# Changing an antibody Fv against a bacterial Trp-rich protein

This site on a bacterial TIGR02450 family Trp-rich protein posed a mixed chemical problem. Nonpolar side chains and exposed backbone lay among lysines and arginines, so a binder had to cover greasy surface while replacing the water that polar groups would lose. All structures and binding outcomes here were predicted from modelled complexes, not measured.

Target sequence: MAKKKQKFPYLVGSKWTAQQKVDGWRHFVVVNRKNEGKWLFAEMVAACDPNVRFWLNAKLLKDRSQWQAGWQSLKDLAELNELATGEY

Starting Fv: VH: EVQLVQSGAEVKKPGESLKISCKGSGYNFDDYDIGWVRQMPGKGLEWMGIIFPVVSITRYSPSFQGQVTISADKSITTAYLQWSSLKASDTAMYYCARLDMNTGESYWGQGTLVTVSS VL: DIVMTQTPLSSPVTLGQPASISCRSSQSLYENSLLNVLSWLQQRPGQPPRLLIYDASNRFSGVPDRFSGSGAGTDFTLKISRVEAEDVGVYYCMQIGDLPATFGGGTKVEIK

Predicted starting complex, target first:
Amino acid sequence: MAKKKQKFPYLVGSKWTAQQKVDGWRHFVVVNRKNEGKWLFAEMVAACDPNVRFWLNAKLLKDRSQWQAGWQSLKDLAELNELATGEY
Amino acid sequence: EVQLVQSGAEVKKPGESLKISCKGSGYNFDDYDIGWVRQMPGKGLEWMGIIFPVVSITRYSPSFQGQVTISADKSITTAYLQWSSLKASDTAMYYCARLDMNTGESYWGQGTLVTVSS
Amino acid sequence: DIVMTQTPLSSPVTLGQPASISCRSSQSLYENSLLNVLSWLQQRPGQPPRLLIYDASNRFSGVPDRFSGSGAGTDFTLKISRVEAEDVGVYYCMQIGDLPATFGGGTKVEIK
Repeated sequence: MAKKKQKFPYLVGSKWTAQQKVDGWRHFVVVNRKNEGKWLFAEMVAACDPNVRFWLNAKLLKDRSQWQAGWQSLKDLAELNELATGEY
Repeated sequence: EVQLVQSGAEVKKPGESLKISCKGSGYNFDDYDIGWVRQMPGKGLEWMGIIFPVVSITRYSPSFQGQVTISADKSITTAYLQWSSLKASDTAMYYCARLDMNTGESYWGQGTLVTVSS
Repeated sequence: DIVMTQTPLSSPVTLGQPASISCRSSQSLYENSLLNVLSWLQQRPGQPPRLLIYDASNRFSGVPDRFSGSGAGTDFTLKISRVEAEDVGVYYCMQIGDLPATFGGGTKVEIK
């Protein structure tokens, strides 16, 4: 059975929009990565506040309910979310 | 049109400092990253490092950590590669590249030839 | 660091015949979700590198359709279906998904 696969950006240097604010921000860039066991982690840094930074399991970046690739406006984010559901 | 225009060729002596530039135009500078690549005469391509201009964070290849400084000035959309004390072994062509890390697309500058000899 | 091993080192080809260039990575460029995808660069004599293929198989804008890329994981291939005189140069594979970015050693394509 063929599994539907979405290609995602390169990890380090990639840009992301959080579906819900994280520590007050939505726009992040990945600046580092590390492996811990079988898991890959991404170091996220807020675009407008470099003091807001944290490690995130990179698998969560594939979850469209939490993250969208690219730096999106709220309007564009809502439109992309509607297209992804196939509704409408 | 996306363009990366690098500063002109340099002829230097060992021990001198140097700062070369890569000016980007035709795009929003904060949306992309700038990598630097060395090519020694007759050799392949070597990664030196990358700057993420939006957050002013730089990541260096281990071989170049502490050997060069990568920086950017967003107000003039320019990235820099800098040596505090050149060595003859720094003789090479240096390229900058604009990298879209979300798609994998890249644009390359024309190169800056640096010649370091006594 | 991910080591990129490129073969052959030299590929002399007859004009109009195909060429095939292989690149192998020391670690999977696909696994762990997001990407260690591969790019192919062309460097014509005396010129800077230019992007041909990104994300293993996508042709960049302005690249002729005689260039195609394929592969996933650790094994990747660049093919030129019919080599033309303007295709002479050195071809590099590159990954930048896991810093430091790394390049293959290059493959020189020339007309014999």

Numbering runs sequentially along each chain. Initially, heavy-chain CDR-H2 covered the target's V29, V31, V45 and A47, CDR-H3 followed its Y10 to K15 stretch, and the light chain met its K7, Y10 and R33. Each mutant was built on and compared with the reference, the best design so far.

## Heavy-chain N102V + light-chain S33D

Predicted binding was greatly reduced by this pair. Heavy-chain N102 had hydrogen-bonded to the target's K15 backbone, and light-chain S33 had rested against target K62. Valine's side chain cannot form that bond, but the mutant had no reliable pose and neither change was isolated.

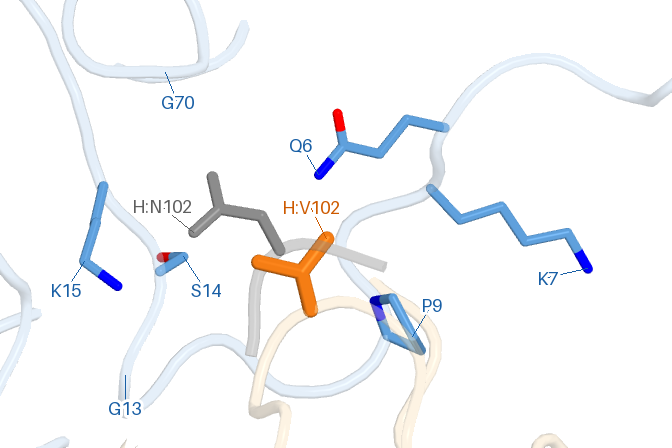
Heavy-chain N102V near target S14 and K15, with the old side chain gray, the new one orange and target residues blue. Only one of the repeated predictions is pictured each time, with dashes for its possible hydrogen bonds; the description keeps to bonds found in a majority of the models.

## Heavy-chain I57F

With I57F, the modelled interface deteriorated sharply. Isoleucine had packed against target V31 and V45, whereas the mutant could not be placed with confidence. A rigid aromatic ring was probably too bulky for this patch.

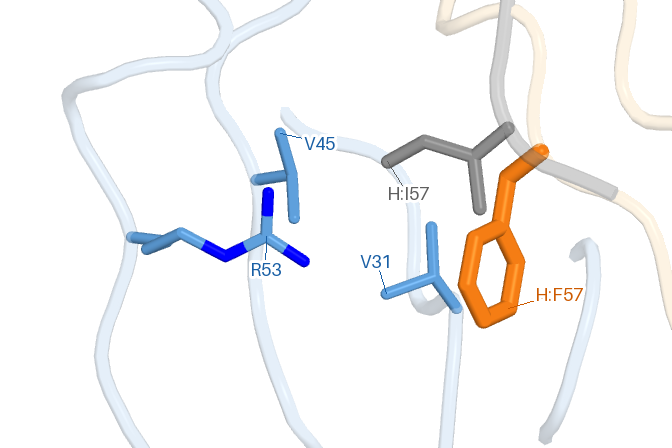
Heavy-chain I57F with target V31, V45 and R53.

## Light-chain L34I + L35F

These changes left predicted binding essentially unchanged. Light-chain I34 kept target F8 and K62 but lost L11 and A58, while F35, replacing a loosely engaged leucine, reached target K7. Gains and losses may have cancelled, and the starting Fv remained the reference.

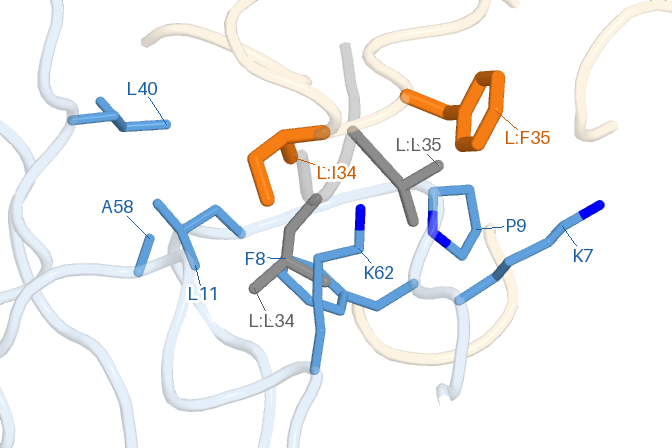
Light-chain L34I + L35F with target K7, F8, L11 and K62.

## Light-chain Y30S + G97A

This mutant was expected to be a weaker binder. Light-chain Y30 had hydrogen-bonded to target K5, and the G97 backbone to target R33. Serine may have been too short to reach the lysine, though no dependable pose emerged to test that.

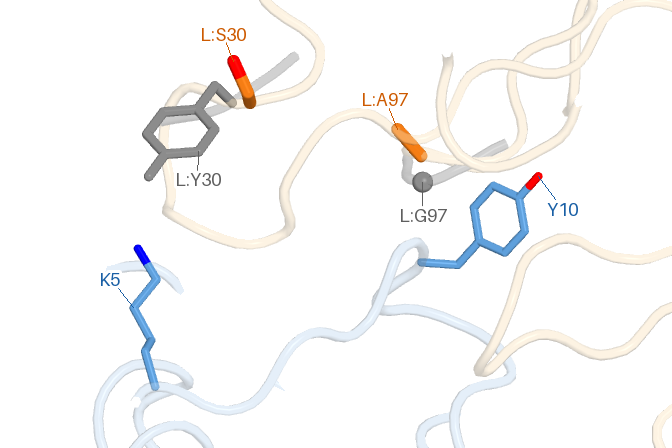
Light-chain Y30S + G97A with target K5 and Y10.

## Heavy-chain V54A + N102Q

Predicted affinity fell with this combination. The smaller heavy-chain A54 kept target W71 but lost A47, and Q102 retained the bond to the target's K15 backbone without packing against that residue. The salt bridge from heavy-chain D33 to target K15 also disappeared. Either change could have been responsible.

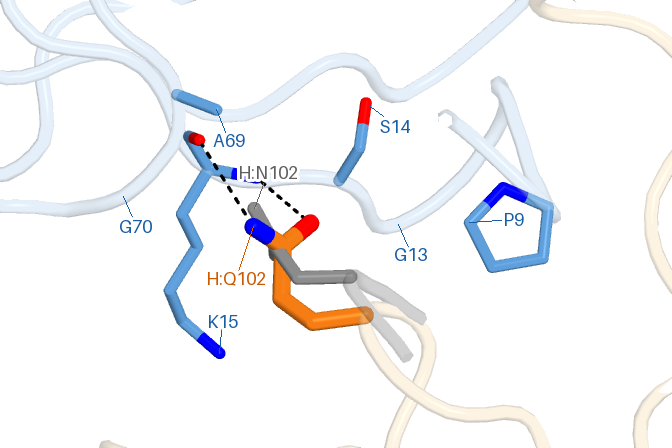
Heavy-chain N102Q with target G13, S14 and K15.

## Heavy-chain M101W

M101W was predicted to destabilize the complex severely. Methionine had lain against target Y10, V12 and G13, pairing its backbone with that of Y10. No convincing pose was found with tryptophan, whose bulk may have held the backbones apart.

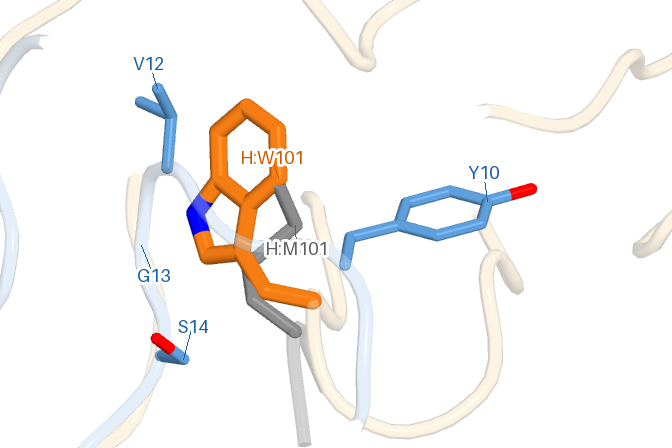
Heavy-chain M101W with target Y10, V12 and G13.

## Heavy-chain V54L

Predicted affinity dropped steeply with V54L. Valine had fitted against target A47 and W71, while the mutant's placement was uncertain. Both residues are nonpolar, so leucine's extra length or different branching was the likely difficulty.

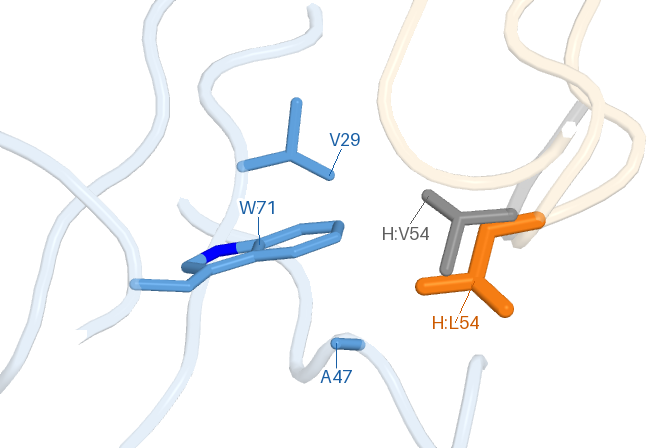
Heavy-chain V54L with target V29, A47 and W71.

## Heavy-chain N102L + light-chain Y30V

A much weaker binder was expected from this pair. It removed the side-chain groups that had hydrogen-bonded to the target's K15 backbone and to its K5. Those losses were a plausible cause, although the new contacts could not be reliably modelled.

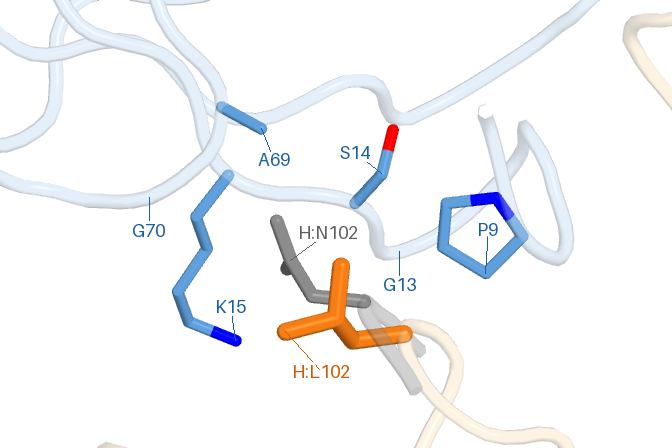
Heavy-chain N102L with target P9, S14 and K15.

## Heavy-chain D30A + G104H

The modelled interface improved, and both changes entered the reference. Heavy-chain G104 had only grazed target Y10, but histidine packed against the target's P9 and Y10 and hydrogen-bonded to its F8 and Y10 backbone. A flat, polar ring suits such an exposed loop.

Heavy-chain position 30 stayed peripheral. The gains apparently outweighed losing heavy-chain M101's contact with target V12 and light-chain S39's bond to target Y10.

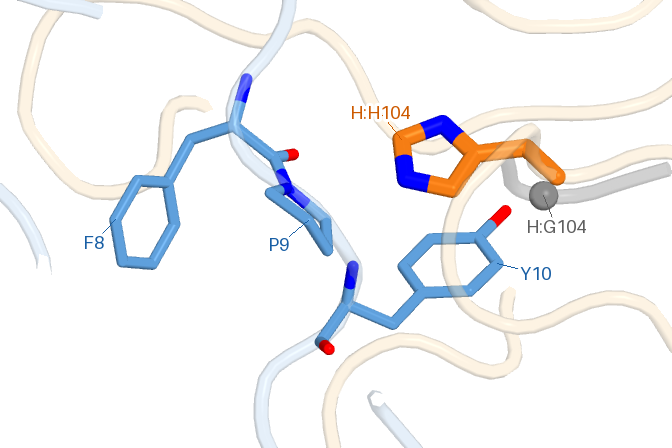
Heavy-chain G104H with target F8, P9 and Y10.

## Heavy-chain N102R + light-chain L34D

Against the new reference, predicted binding was drastically reduced. Heavy-chain N102 had nestled against target P9, S14 and K15, and light-chain L34 against target F8. A long cation beside K15 may have been unfavorable, but no trustworthy pose showed which change mattered.

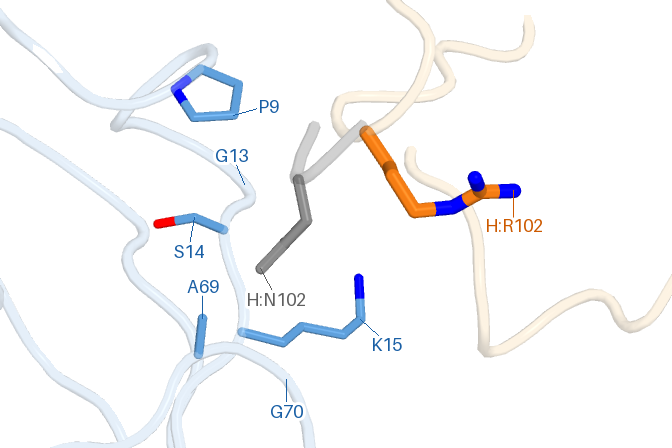
Heavy-chain N102R with target P9, S14 and K15.

## Heavy-chain N102Q + H104G

Together these changes were predicted to destabilize the complex. Restoring glycine removed histidine's packing and hydrogen bonds along target F8 to Y10. Glutamine kept the bond to the target's K15 backbone but lost S14. The result fitted a useful role for histidine without isolating it.

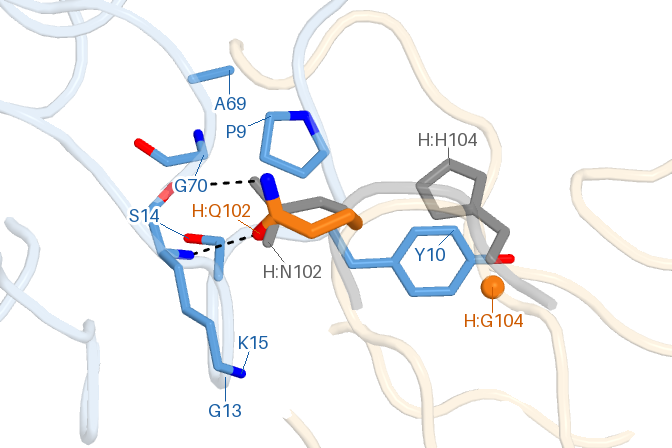
Heavy-chain N102Q + H104G with target P9, Y10, S14 and K15.

## Light-chain N58D + G97K

Predicted affinity rose, and this mutant became the reference. Light-chain N58 had scarcely reached target K7, whereas D58 formed a salt bridge with it. Light-chain K97 made a backbone hydrogen bond to target R33, which glycine by then only brushed, but also brought like charges together. Light-chain L35 and D55 gained contacts with target Y10, and the combined gains presumably outweighed any repulsion.

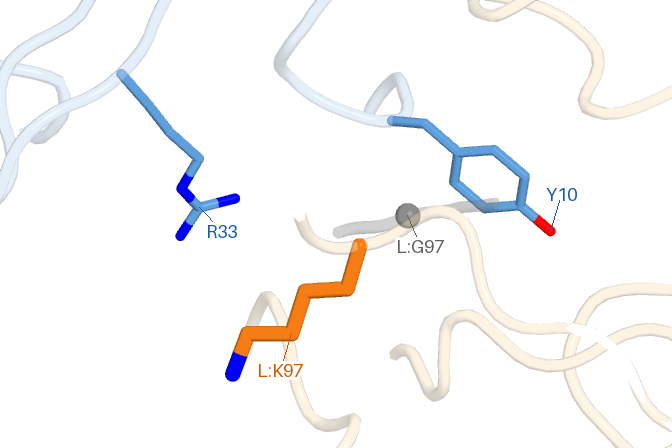
Light-chain G97K with target Y10 and R33.

## Heavy-chain Y32Q + I57L

The modelled interface deteriorated with this pair. Heavy-chain position 32 remained marginal beside target K15, while L57 kept target V31 but lost V45. Heavy-chain R59 also lost its hydrogen bond to target N32. Isoleucine's shape probably fitted better, though Y32Q may have contributed.

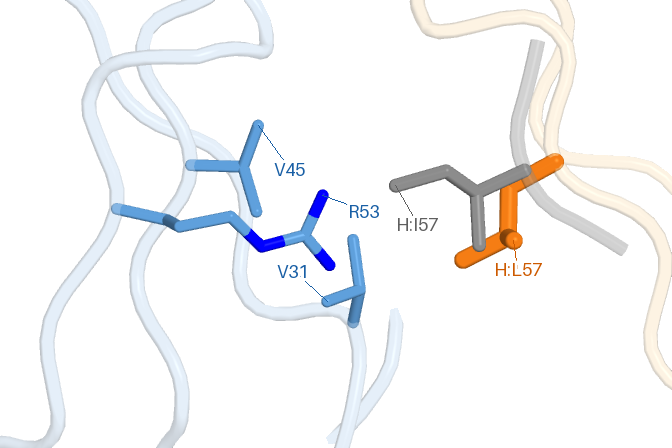
Heavy-chain I57L with target V31, V45 and R53.

## Light-chain L34E

L34E was expected to give a stronger binder and was carried forward. Leucine no longer had a steady target contact, and glutamate merely skimmed target Y88, so direct contacts did not explain the gain. An exposed acid may have suited the basic surroundings. Elsewhere, heavy-chain N102 regained target S14, and light-chain D55 added a backbone hydrogen bond to target Y10.

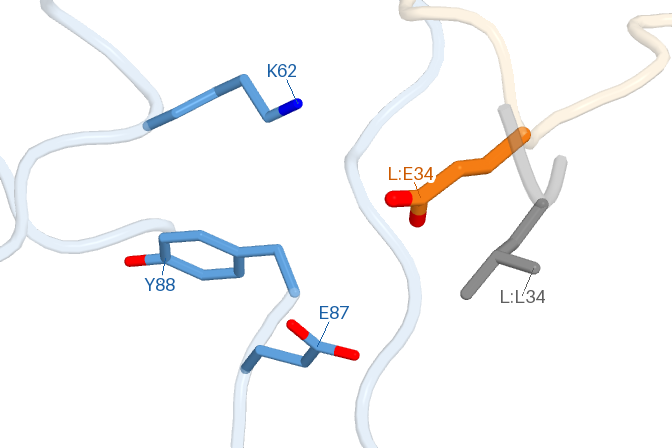
Light-chain L34E with target K62, E87 and Y88.

## Light-chain V37T

Predicted binding was reduced by V37T. Threonine packed against target Y10 as valine had, but light-chain D55 lost its backbone bond to that tyrosine. Because the side chains are similar in shape, replacing a methyl with a hydroxyl was the likely cost.

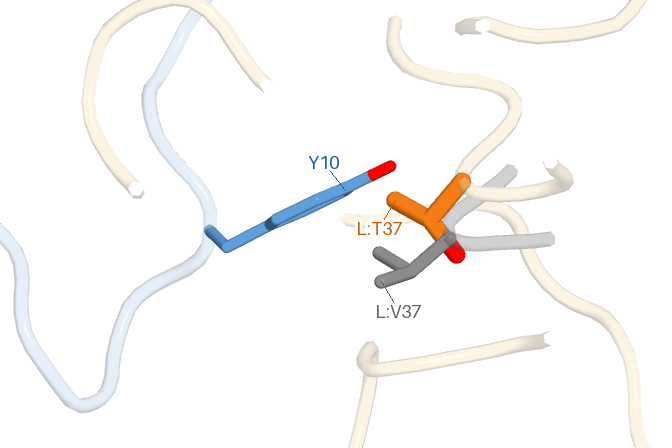
Light-chain V37T with target Y10.

## Heavy-chain N102E

With N102E, predicted affinity fell sharply. Asparagine's packing against target P9, S14 and K15 and its bond to the K15 backbone gave way to glancing contacts. Heavy-chain D33 also lost its salt bridge to target K15. Fit and hydrogen bonding seemed to matter more here than complementary charge.

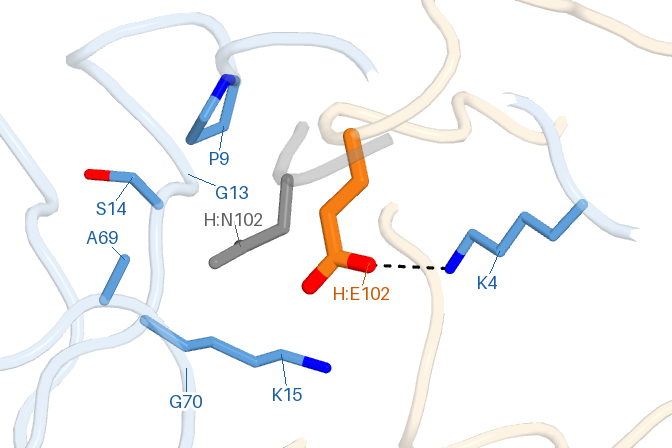
Heavy-chain N102E with target P9, S14 and K15.

## Heavy-chain F52Y + V54L

This pair was predicted to destabilize the complex greatly. Heavy-chain Y52 still met target G13 and V31, and L54 still met target A47 and W71, so local contacts explained little. The bridge from heavy-chain D33 to target K15 was lost, however. V54L had already fared badly alone, leaving the effect of F52Y unresolved.

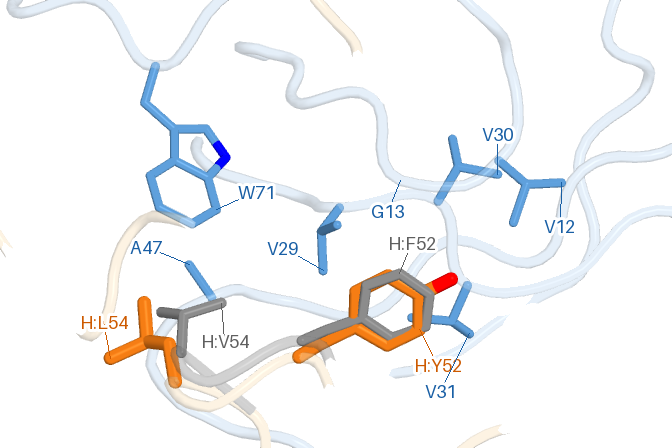
Heavy-chain F52Y + V54L with target G13, V31, A47 and W71.

## The resulting design

The best design carried heavy-chain D30A + G104H and light-chain L34E + N58D + G97K. Its interface was modelled with confidence, and predicted binding was greatly improved over the start.

Final Fv: VH: EVQLVQSGAEVKKPGESLKISCKGSGYNFADYDIGWVRQMPGKGLEWMGIIFPVVSITRYSPSFQGQVTISADKSITTAYLQWSSLKASDTAMYYCARLDMNTHESYWGQGTLVTVSS VL: DIVMTQTPLSSPVTLGQPASISCRSSQSLYENSELNVLSWLQQRPGQPPRLLIYDASDRFSGVPDRFSGSGAGTDFTLKISRVEAEDVGVYYCMQIKDLPATFGGGTKVEIK

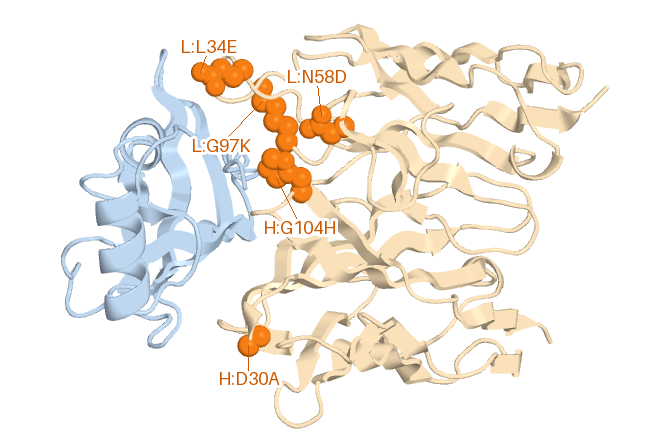
The whole final complex, with the target pale blue, the binder pale orange and side chains that differ from the start as orange spheres.

## What this target wants from a binder

On the target's nonpolar patch, the predictions favored closely fitted side chains: heavy-chain V54 and I57, alongside F52 and V55. Along the target's F8 to K15 stretch, they favored packing combined with hydrogen bonds to the backbone, supplied by flexible heavy-chain M101, the short amide of N102 and the polar ring of H104. Target Y10 was best met by nonpolar light-chain V37, with L35 and I96 beside it.

Acids were favored around the basic residues. Heavy-chain D33 paired with target K15, light-chain D55 and D58 with target K7, and light-chain E31 and D98 with target R33. Glutamate was also preferred to leucine at peripheral light-chain position 34.

The predictions argued against extra bulk at heavy-chain 54, 57 and 101, a hydroxyl at light-chain 37, and changes that broke the salt bridge to target K15. Every mutant replacing heavy-chain N102 had lower predicted affinity, although only glutamate was tested alone.